Substitutions in a minibinder designed against a Patescibacteria gluconokinase

The starting design is a 72-residue minibinder modelled with its third strand paired to a strand of the target, gluconokinase from the Patescibacteria group (possibly a single domain of the enzyme). All structures and effects described here are computed predictions, and no binding has been measured.

Target sequence: MSVFILFGLPGTGKTYVGKIFQKSFGFYFYDGDLDLSSELKRAIKSKSKVTDAQRGEFFAKLSQSIKNIYRTNKNLVVAQTFIKEKYRKSVLKELSDIQFVLVNTDTSIRERRLSERKENPLDMAYARKMCLNFEKPTIAHQVMVNNASGEKDIKRQIRLLLDKKSSV

Starting design: LAEEYRRLLAEMSDSLREGKEGPLIANFKGVTVVFPTAESMKTYLKNQRSDFPEEFHAEIDELVAAYERRQQ

Predicted starting complex, target first:
């Protein structure tokens, strides 16, 4: 049984990697943004300030969602940016079996992917703000590199992650 | 399995002995694992402690202590 949290900057392909876990390795993929409240979604959409209380509520809900899904799914992968270290630590305290995986992409590739797929002028400014605010991890984590095109290299790295955990 | 854990502990020990600045980085079965602080390594190894044969527990404790001393 394995729980991975894919974290890292926007444009590193966390959702892409998570979907490969699902379709090629039978994992349940959970998009962590599904736990955003209507209020928080409105704040983000309107570019309003997101408070520490709202962030805390979101990550408490995310932790509960992970616990609930894990009860019925032995292999779970979650995607979420986790900009702030305190929420990484909070989730790890509640669910000590979680393995954080930093998804890295070279800056030029990440910026190109943002501009080609999901980017518009407002999203670029927001993405740069997230990069500036991304706190350097102090928790133990594994690293996955998502620079290559296609699924082959990602599948190879996922196999290594699963083999490190256990052989059955 | 014990051989794989022995290799991990040896890599971490070698990295600490070399005295390099920055986070402790180990390669475990081809996977890069990063321990930015002694506390992060202590937490990680505590969570894995039951998976380690009991004969490695003293070595785990020594590794954590050595990393703590490097960070002083």
């Amino acid at each position: 049984m394995s729980v991975f949290i894919l974290f890292g900057l926007p444009g590193t392909g966390k959702t892409y990697v998570g979907k490969i876990f699902q379709k090629s390795f039978g994992f349940y993929f959970y998009d962590g943004d599904l736990d955003l409240s209507s209020e928080l979604k409105r704040a983000i959409k309107s570019k309003s300030k997101v408070t520490d209380a709202q962030r805390g509520e979101f990550f408490a809900k995310l932790s509960q969602s992970i616990k609930n899904i894990y009860r019925t799914n032995k292999n779970l992968v979650v995607a979420q940016t986790f900009i702030k270290e305190k929420y990484r630590k909070s989730v790890l305290k509640e669910l000590s079996d979680i393995q954080f995986v930093l998804v890295n992409t070279d800056t030029s590739i990440r910026e190109r992917r943002l501009s080609e797929r999901k980017e518009n002028p407002l999203d670029m400014a927001y993405a740069r703000k997230m990069c500036l605010n991304f706190e350097k991890p102090t928790i133990a984590h594994q690293v996955m590199v998502n620079n290559a095109s296609g699924e082959k290299d990602i599948k190879r790295q996922i196999r290594l992650l699963l083999d490190k955990k256990s052989s059955v | 399995l014990a051989e794989e854990y022995r290799r991990l502990l040896a890599e971490m020990s070698d990295s600490l002995r070399e005295g390099k600045e920055g986070p402790l980085i180990a390669n475990f079965k081809g996977v890069t694992v990063v321990f930015p602080t002694a506390e992060s390594m202590k937490t990680y190894l505590k969570n894995q402690r039951s998976d380690f044969p009991e004969e490695f527990h003293a070595e785990i404790d020594e590794l954590v202590a050595a990393y703590e001393r490097r960070q002083q």

Binder Thr32 and Val34 form backbone hydrogen bonds with target Val143 and His141, respectively. On one side of this pairing, binder Val31 rests against target Gln142, Leu160, Leu161 and Lys164, with binder Phe28 and Lys29 also meeting Lys164. On the other, binder Phe35, Pro36, Ser40 and Tyr44 cover the target loop from Pro137 to Ala140. Binder Tyr44 also hydrogen-bonds to target Lys164, and binder Asn47 to the backbone of target Ser96. Each mutant is built on and compared with the reference, meaning the best design so far. All substitutions are in the binder.

Against the target, p.Ser40His is predicted to make a much worse binder. Ser40, in the second helix, lies against target Ile139 and Ala140, whereas the mutant cannot be placed on the target with confidence. The imidazole ring is probably too large for a space that serine fills comfortably. The starting design remains the reference.

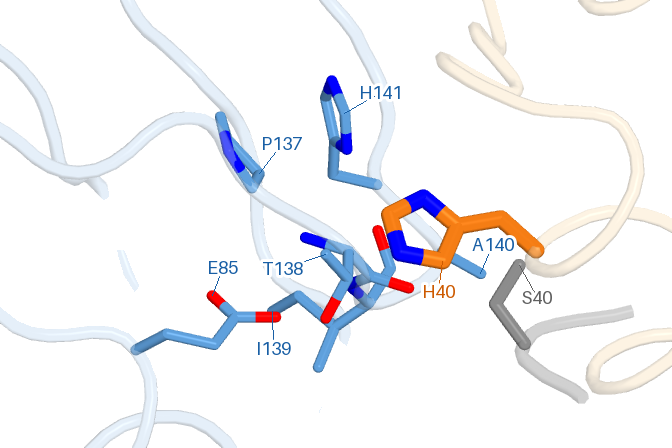
The p.Ser40His mutant is overlaid on the earlier pose near target Ile139 and Ala140, with the old side chain in gray, the new one in orange and target residues in blue. Only one of the repeated predictions is pictured each time, with dashes for its possible hydrogen bonds; a bond that most other predictions lack is treated as absent in the text.

The computed effect of p.Val34Gly on binding is strongly unfavorable. Val34, in the third strand, both pairs with and packs against target His141, and with glycine no reliable complex emerges. Glycine retains the backbone groups needed for pairing, so the likely causes are the missing side chain and a more flexible strand. Valine is kept.

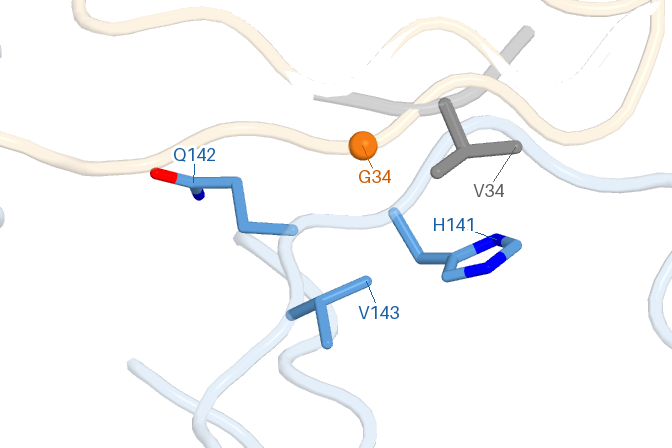
The p.Val34Gly mutant is overlaid on the earlier pose beside target His141, Gln142 and Val143.

In the model, p.Gly30Ile/p.Asn47His strongly disfavors binding. Gly30, in the loop before the third strand, only grazes target Leu160, while Asn47, in the second helix, bonds to the backbone of target Ser96. The mutant's position on the target is uncertain. Isoleucine could strain a turn that suits glycine, and histidine could miss the hydrogen bond, but their effects cannot be separated. Neither is retained.

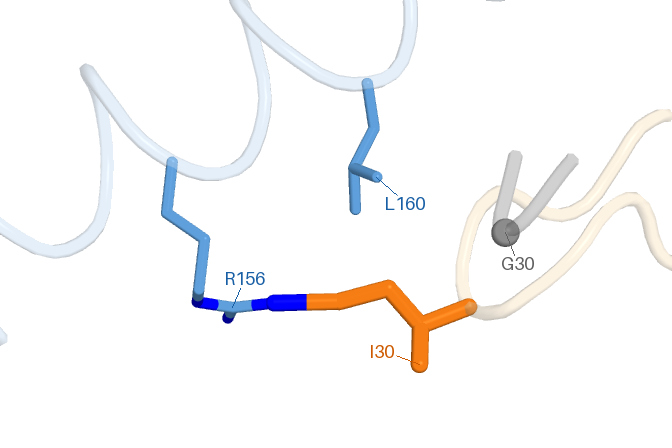
The p.Gly30Ile substitution is shown with target Arg156 and Leu160.

The substitution p.Arg17Glu yields a much better predicted binder. Position 17, in the first strand, has no persistent target contact as either residue. Elsewhere, binder Tyr5 and Thr37 gain hydrogen bonds to the backbones of target Lys164 and Thr138, respectively, and binder Leu1 meets target Ser166, while binder Val31 loses touch with Lys164. The charge reversal may act through the binder's fold or its overall attraction to a lysine-rich target, although the contacts do not establish a cause. This mutant becomes the reference.

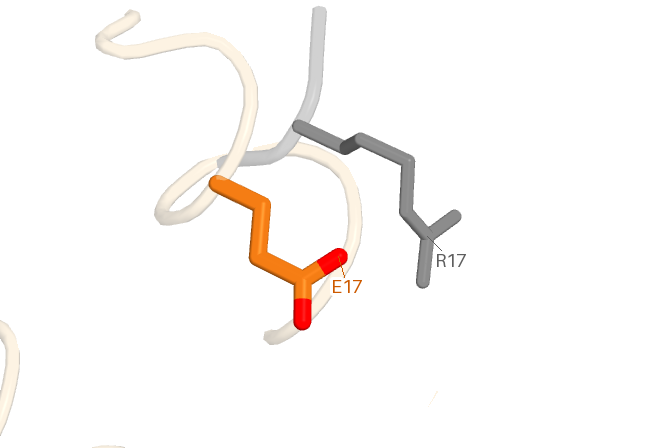
The p.Arg17Glu site is shown with the old binder overlaid on the new pose and no target residue close enough to draw.

For p.Tyr44Met, the predicted effect on binding is unfavorable. Tyr44, in the second helix, packs against target Ala140, but methionine makes no lasting contact. Contacts of binder Leu1 with target Ser166 and binder Val33 with target Gln142 also disappear. A rigid aromatic ring seems to cover this part of the loop better than a flexible chain, and tyrosine stays.

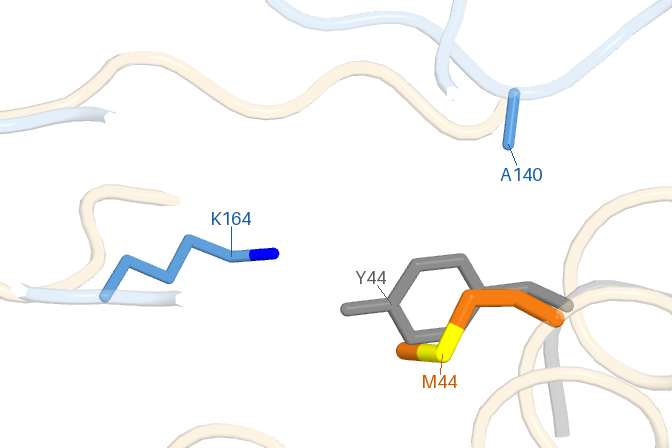
The p.Tyr44Met substitution is shown with target Ala140 and Lys164.

Together, p.Pro23Arg/p.Val31Thr weigh heavily against binding in the model. Pro23, in the second strand, lies away from the interface, while Val31 contacts target Gln142, Leu160 and Leu161. No dependable arrangement is found for the mutant. Threonine brings a hydroxyl to a largely nonpolar patch and arginine changes both charge and backbone freedom, so this mutant alone cannot assign the loss. The reference is unchanged.

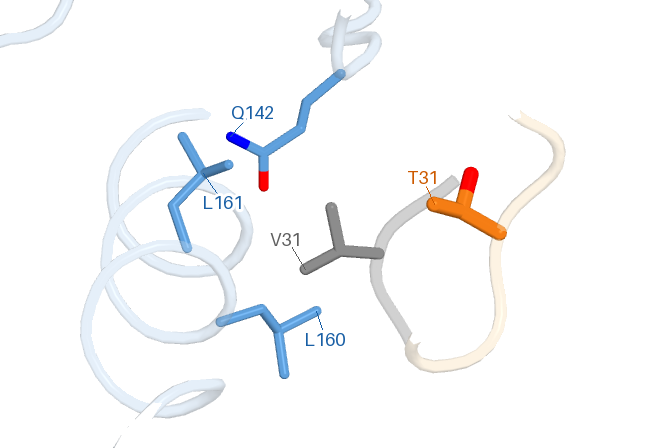
The p.Val31Thr substitution is shown in the mutant overlaid on the earlier pose, with target Gln142, Leu160 and Leu161.

Against the target, p.Val31Phe is expected to make a worse binder. Phenylalanine keeps valine's partners and also reaches target Met144 and Gln157, while binder Gln48 gains contact with target Gln99. Wider contact therefore does not ensure a better design. The ring may fit less easily than valine beside the paired strands, and it is not adopted.

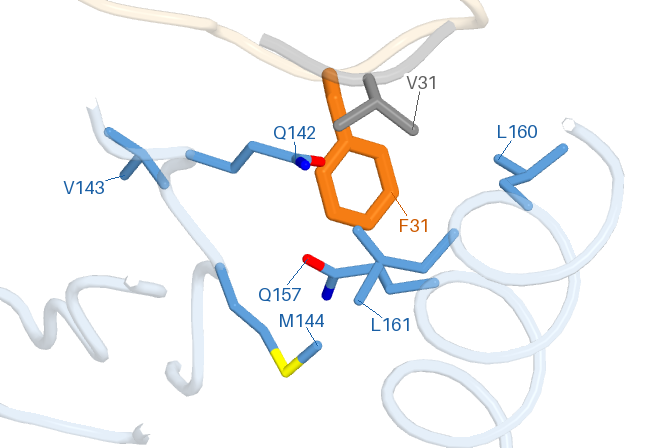
The p.Val31Phe substitution is shown with target Gln142, Met144, Gln157, Leu160 and Leu161.

The modelled effect of p.Thr32Val on binding is essentially null. Both residues pack against target Val143 and form the same backbone hydrogen bond with it, although binder Leu1 loses contact with target Ser166. This strand position appears to depend on its backbone and a beta-branched shape, with little role for the hydroxyl. The reference keeps threonine.

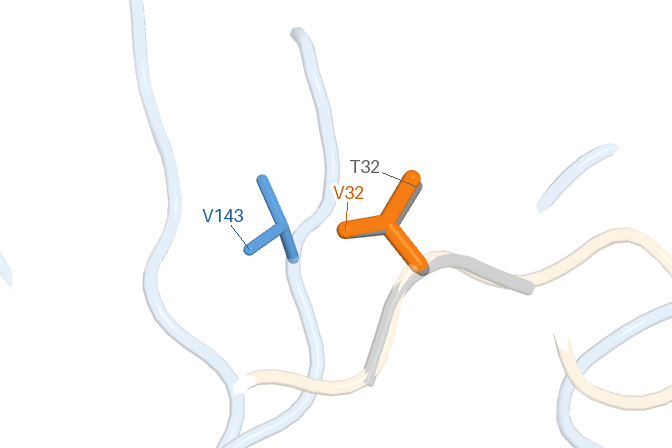
The p.Thr32Val substitution is shown beside target Val143.

The pair p.Tyr5Phe/p.Pro36Ala is predicted to disfavor binding sharply. In the reference, Tyr5 in the first helix bonds to the backbone of target Lys164, and Pro36, just after the third strand, packs against target Pro137, Thr138, Ile139 and His141. The mutant has no well-defined placement. It lacks both the tyrosine hydroxyl and a proline ring that stiffens the loop and supplies packing surface, and either loss could contribute. Neither substitution is carried forward.

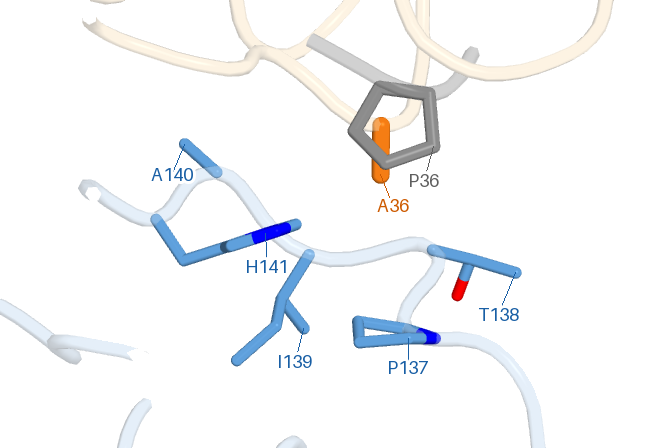
The p.Pro36Ala substitution is shown with the target segment from Pro137 to His141.

On its own, p.Val31Thr makes a much worse predicted binder. Threonine still touches target Leu160 and Leu161 and now hydrogen-bonds to target Gln142, but binder Phe28 loses its packing on target Lys164. Because threonine and valine are similar in size, the likely cost is placing a polar group against the leucines. This substitution could also suffice to explain the earlier result with p.Pro23Arg. Valine is retained.

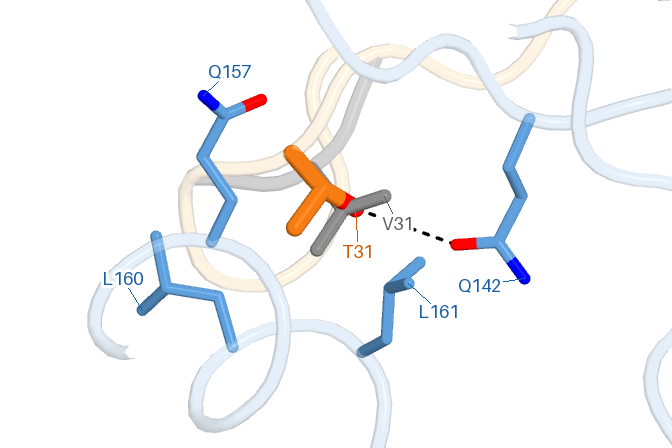
The p.Val31Thr substitution is shown with target Gln142, Gln157, Leu160 and Leu161.

The computed effect of p.Phe35Trp on binding is highly unfavorable. Phe35, in the third strand, packs against target Ala140, and with tryptophan the model settles on no trustworthy complex. The larger ring system may crowd either the target loop or the binder's own core. Phenylalanine stays.

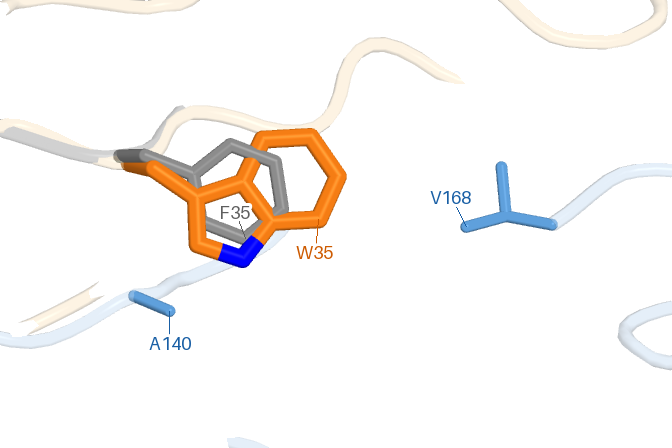
The p.Phe35Trp substitution is shown with target Ala140 and Val168.

In combination, p.Val31Thr/p.Thr37Asn strongly disfavor predicted binding. Thr31 keeps only target Leu160 among valine's partners. Asn37, in the loop after the third strand, preserves the hydrogen bond to the backbone of target Thr138 but loses threonine's packing there, and binder Pro36 parts from target His141. Since p.Val31Thr is already very costly alone, asparagine evidently fails to rescue it, and its own effect is unknown. Both are discarded.

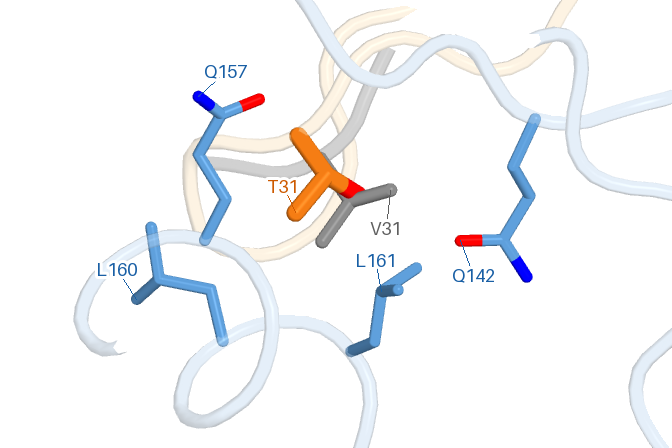
The p.Val31Thr substitution of this double mutant is shown with target Gln142, Gln157, Leu160 and Leu161.

Against the target, p.Phe28Trp gives a far worse binder in the model. Either ring at this second-strand position packs against target Lys164, but the mutant loses the hydrogen bond from binder Tyr5 to that lysine's backbone. The bulkier indole may disturb how the neighboring residues gather around Lys164. The reference is unchanged.

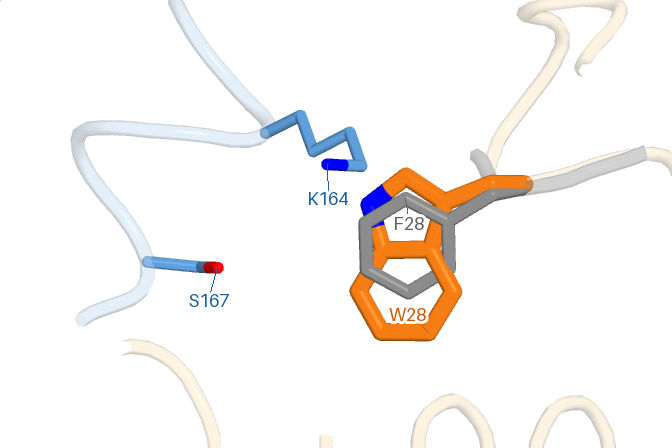
The p.Phe28Trp substitution is shown with target Lys164 and Ser167.

For p.Glu59Arg, the expected effect on binding is favorable. Neither residue at this third-helix position contacts the target consistently. However, binder Asp51 gains a salt bridge with target Lys164, and binder Leu1 packs against the same lysine. The effect is presumably indirect, and it argues against a simple rule that more negative charge is always better. This mutant, which also carries p.Arg17Glu, becomes the reference.

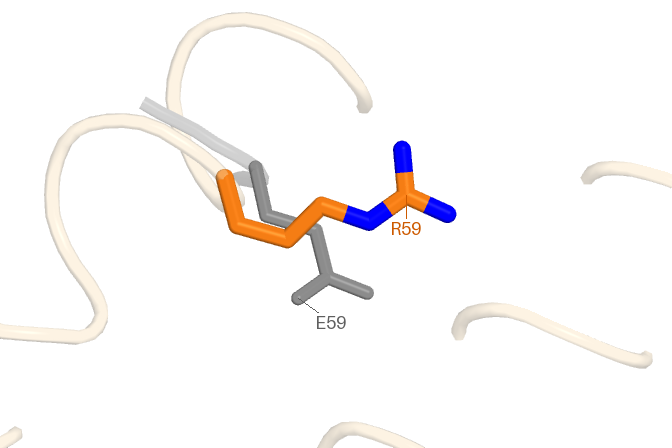
The p.Glu59Arg site is shown with no target residue near enough to draw.

According to the model, p.Tyr5Phe/p.Arg70Glu disfavors binding. In the current reference, Tyr5 only brushes target Lys164, as does its replacement. Position 70, in the third helix, stays clear of the target in both designs. The contacts do not explain the decline or identify which substitution causes it, and neither is kept.

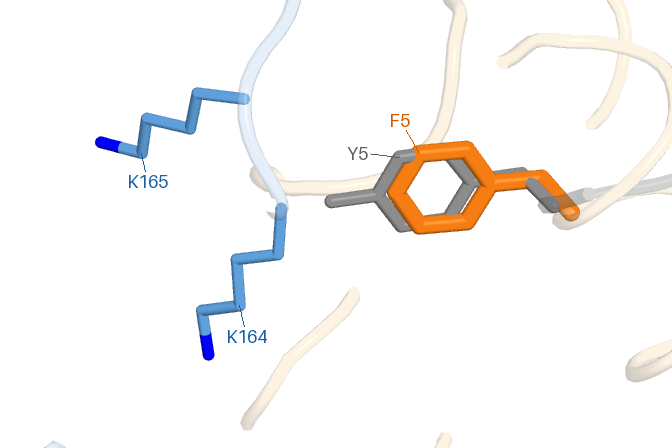
The p.Tyr5Phe substitution is shown with target Lys164 and Lys165.

The pair p.Glu4Leu/p.Pro23Glu makes a better predicted binder. Neither position, in the first helix and second strand respectively, has a sustained target contact before or after. Binder Glu21 gains a salt bridge with target Lys136, while binder Val31 regains its packing on target Lys164 and binder Tyr44 its hydrogen bond to it. Binder Leu1 withdraws from target Lys164 and Ser166, and binder Lys29 loses its bond to the backbone of target Asp163. A small adjustment of the fold is plausible, but neither substitution can be credited alone. Both enter the reference.

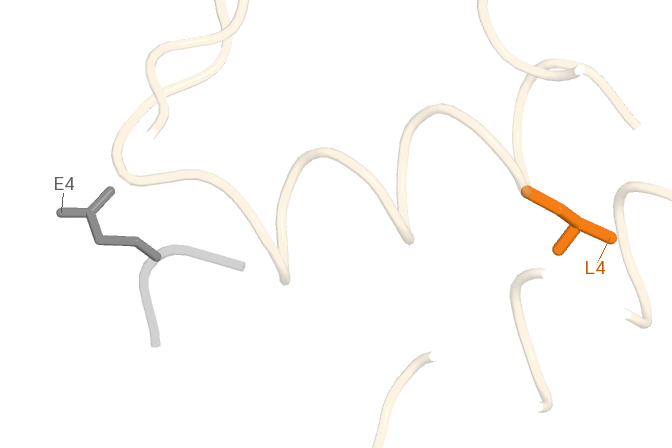
The p.Glu4Leu site is shown with the old binder overlaid on the new pose and no target residue within drawing range.

The best design overall is p.Glu4Leu/p.Arg17Glu/p.Pro23Glu/p.Glu59Arg. It is predicted to be a much better binder than the starting design, and its interface is modelled with confidence.

Final design: LAELYRRLLAEMSDSLEEGKEGELIANFKGVTVVFPTAESMKTYLKNQRSDFPEEFHARIDELVAAYERRQQ

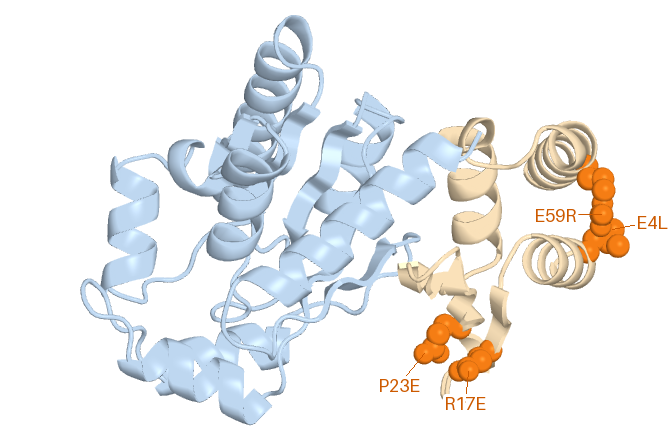
The final complex shows the target in pale blue, the binder in pale orange and the side chains that differ from the start as orange spheres.

For this target, the predictions favor a binder strand that pairs with target His141 and Val143, with valine at binder position 34 and threonine or valine at 32. They favor a compact, nonpolar valine at binder position 31 against target Leu160 and Leu161. Over the target loop from Pro137 to Ala140, the preferred binder residues are a small Ser40 and aromatic Phe35 and Tyr44, accompanied by Pro36 and Thr37, whose individual importance is unresolved. Binder Phe28 packs against target Lys164. At the edges of the best design, binder Glu21 forms a salt bridge with target Lys136 and binder Asp51 with target Lys164 and Lys165, while binder Asn47 and Gln48 hydrogen-bond to target Ser96 and Lys165, respectively.

The predictions argue against larger side chains at binder positions 28, 31, 35 and 40, a hydroxyl at 31, glycine at 34 and methionine at 44. Every predicted improvement comes from positions without steady target contact, which favors preserving the central interface and varying the surrounding residues case by case.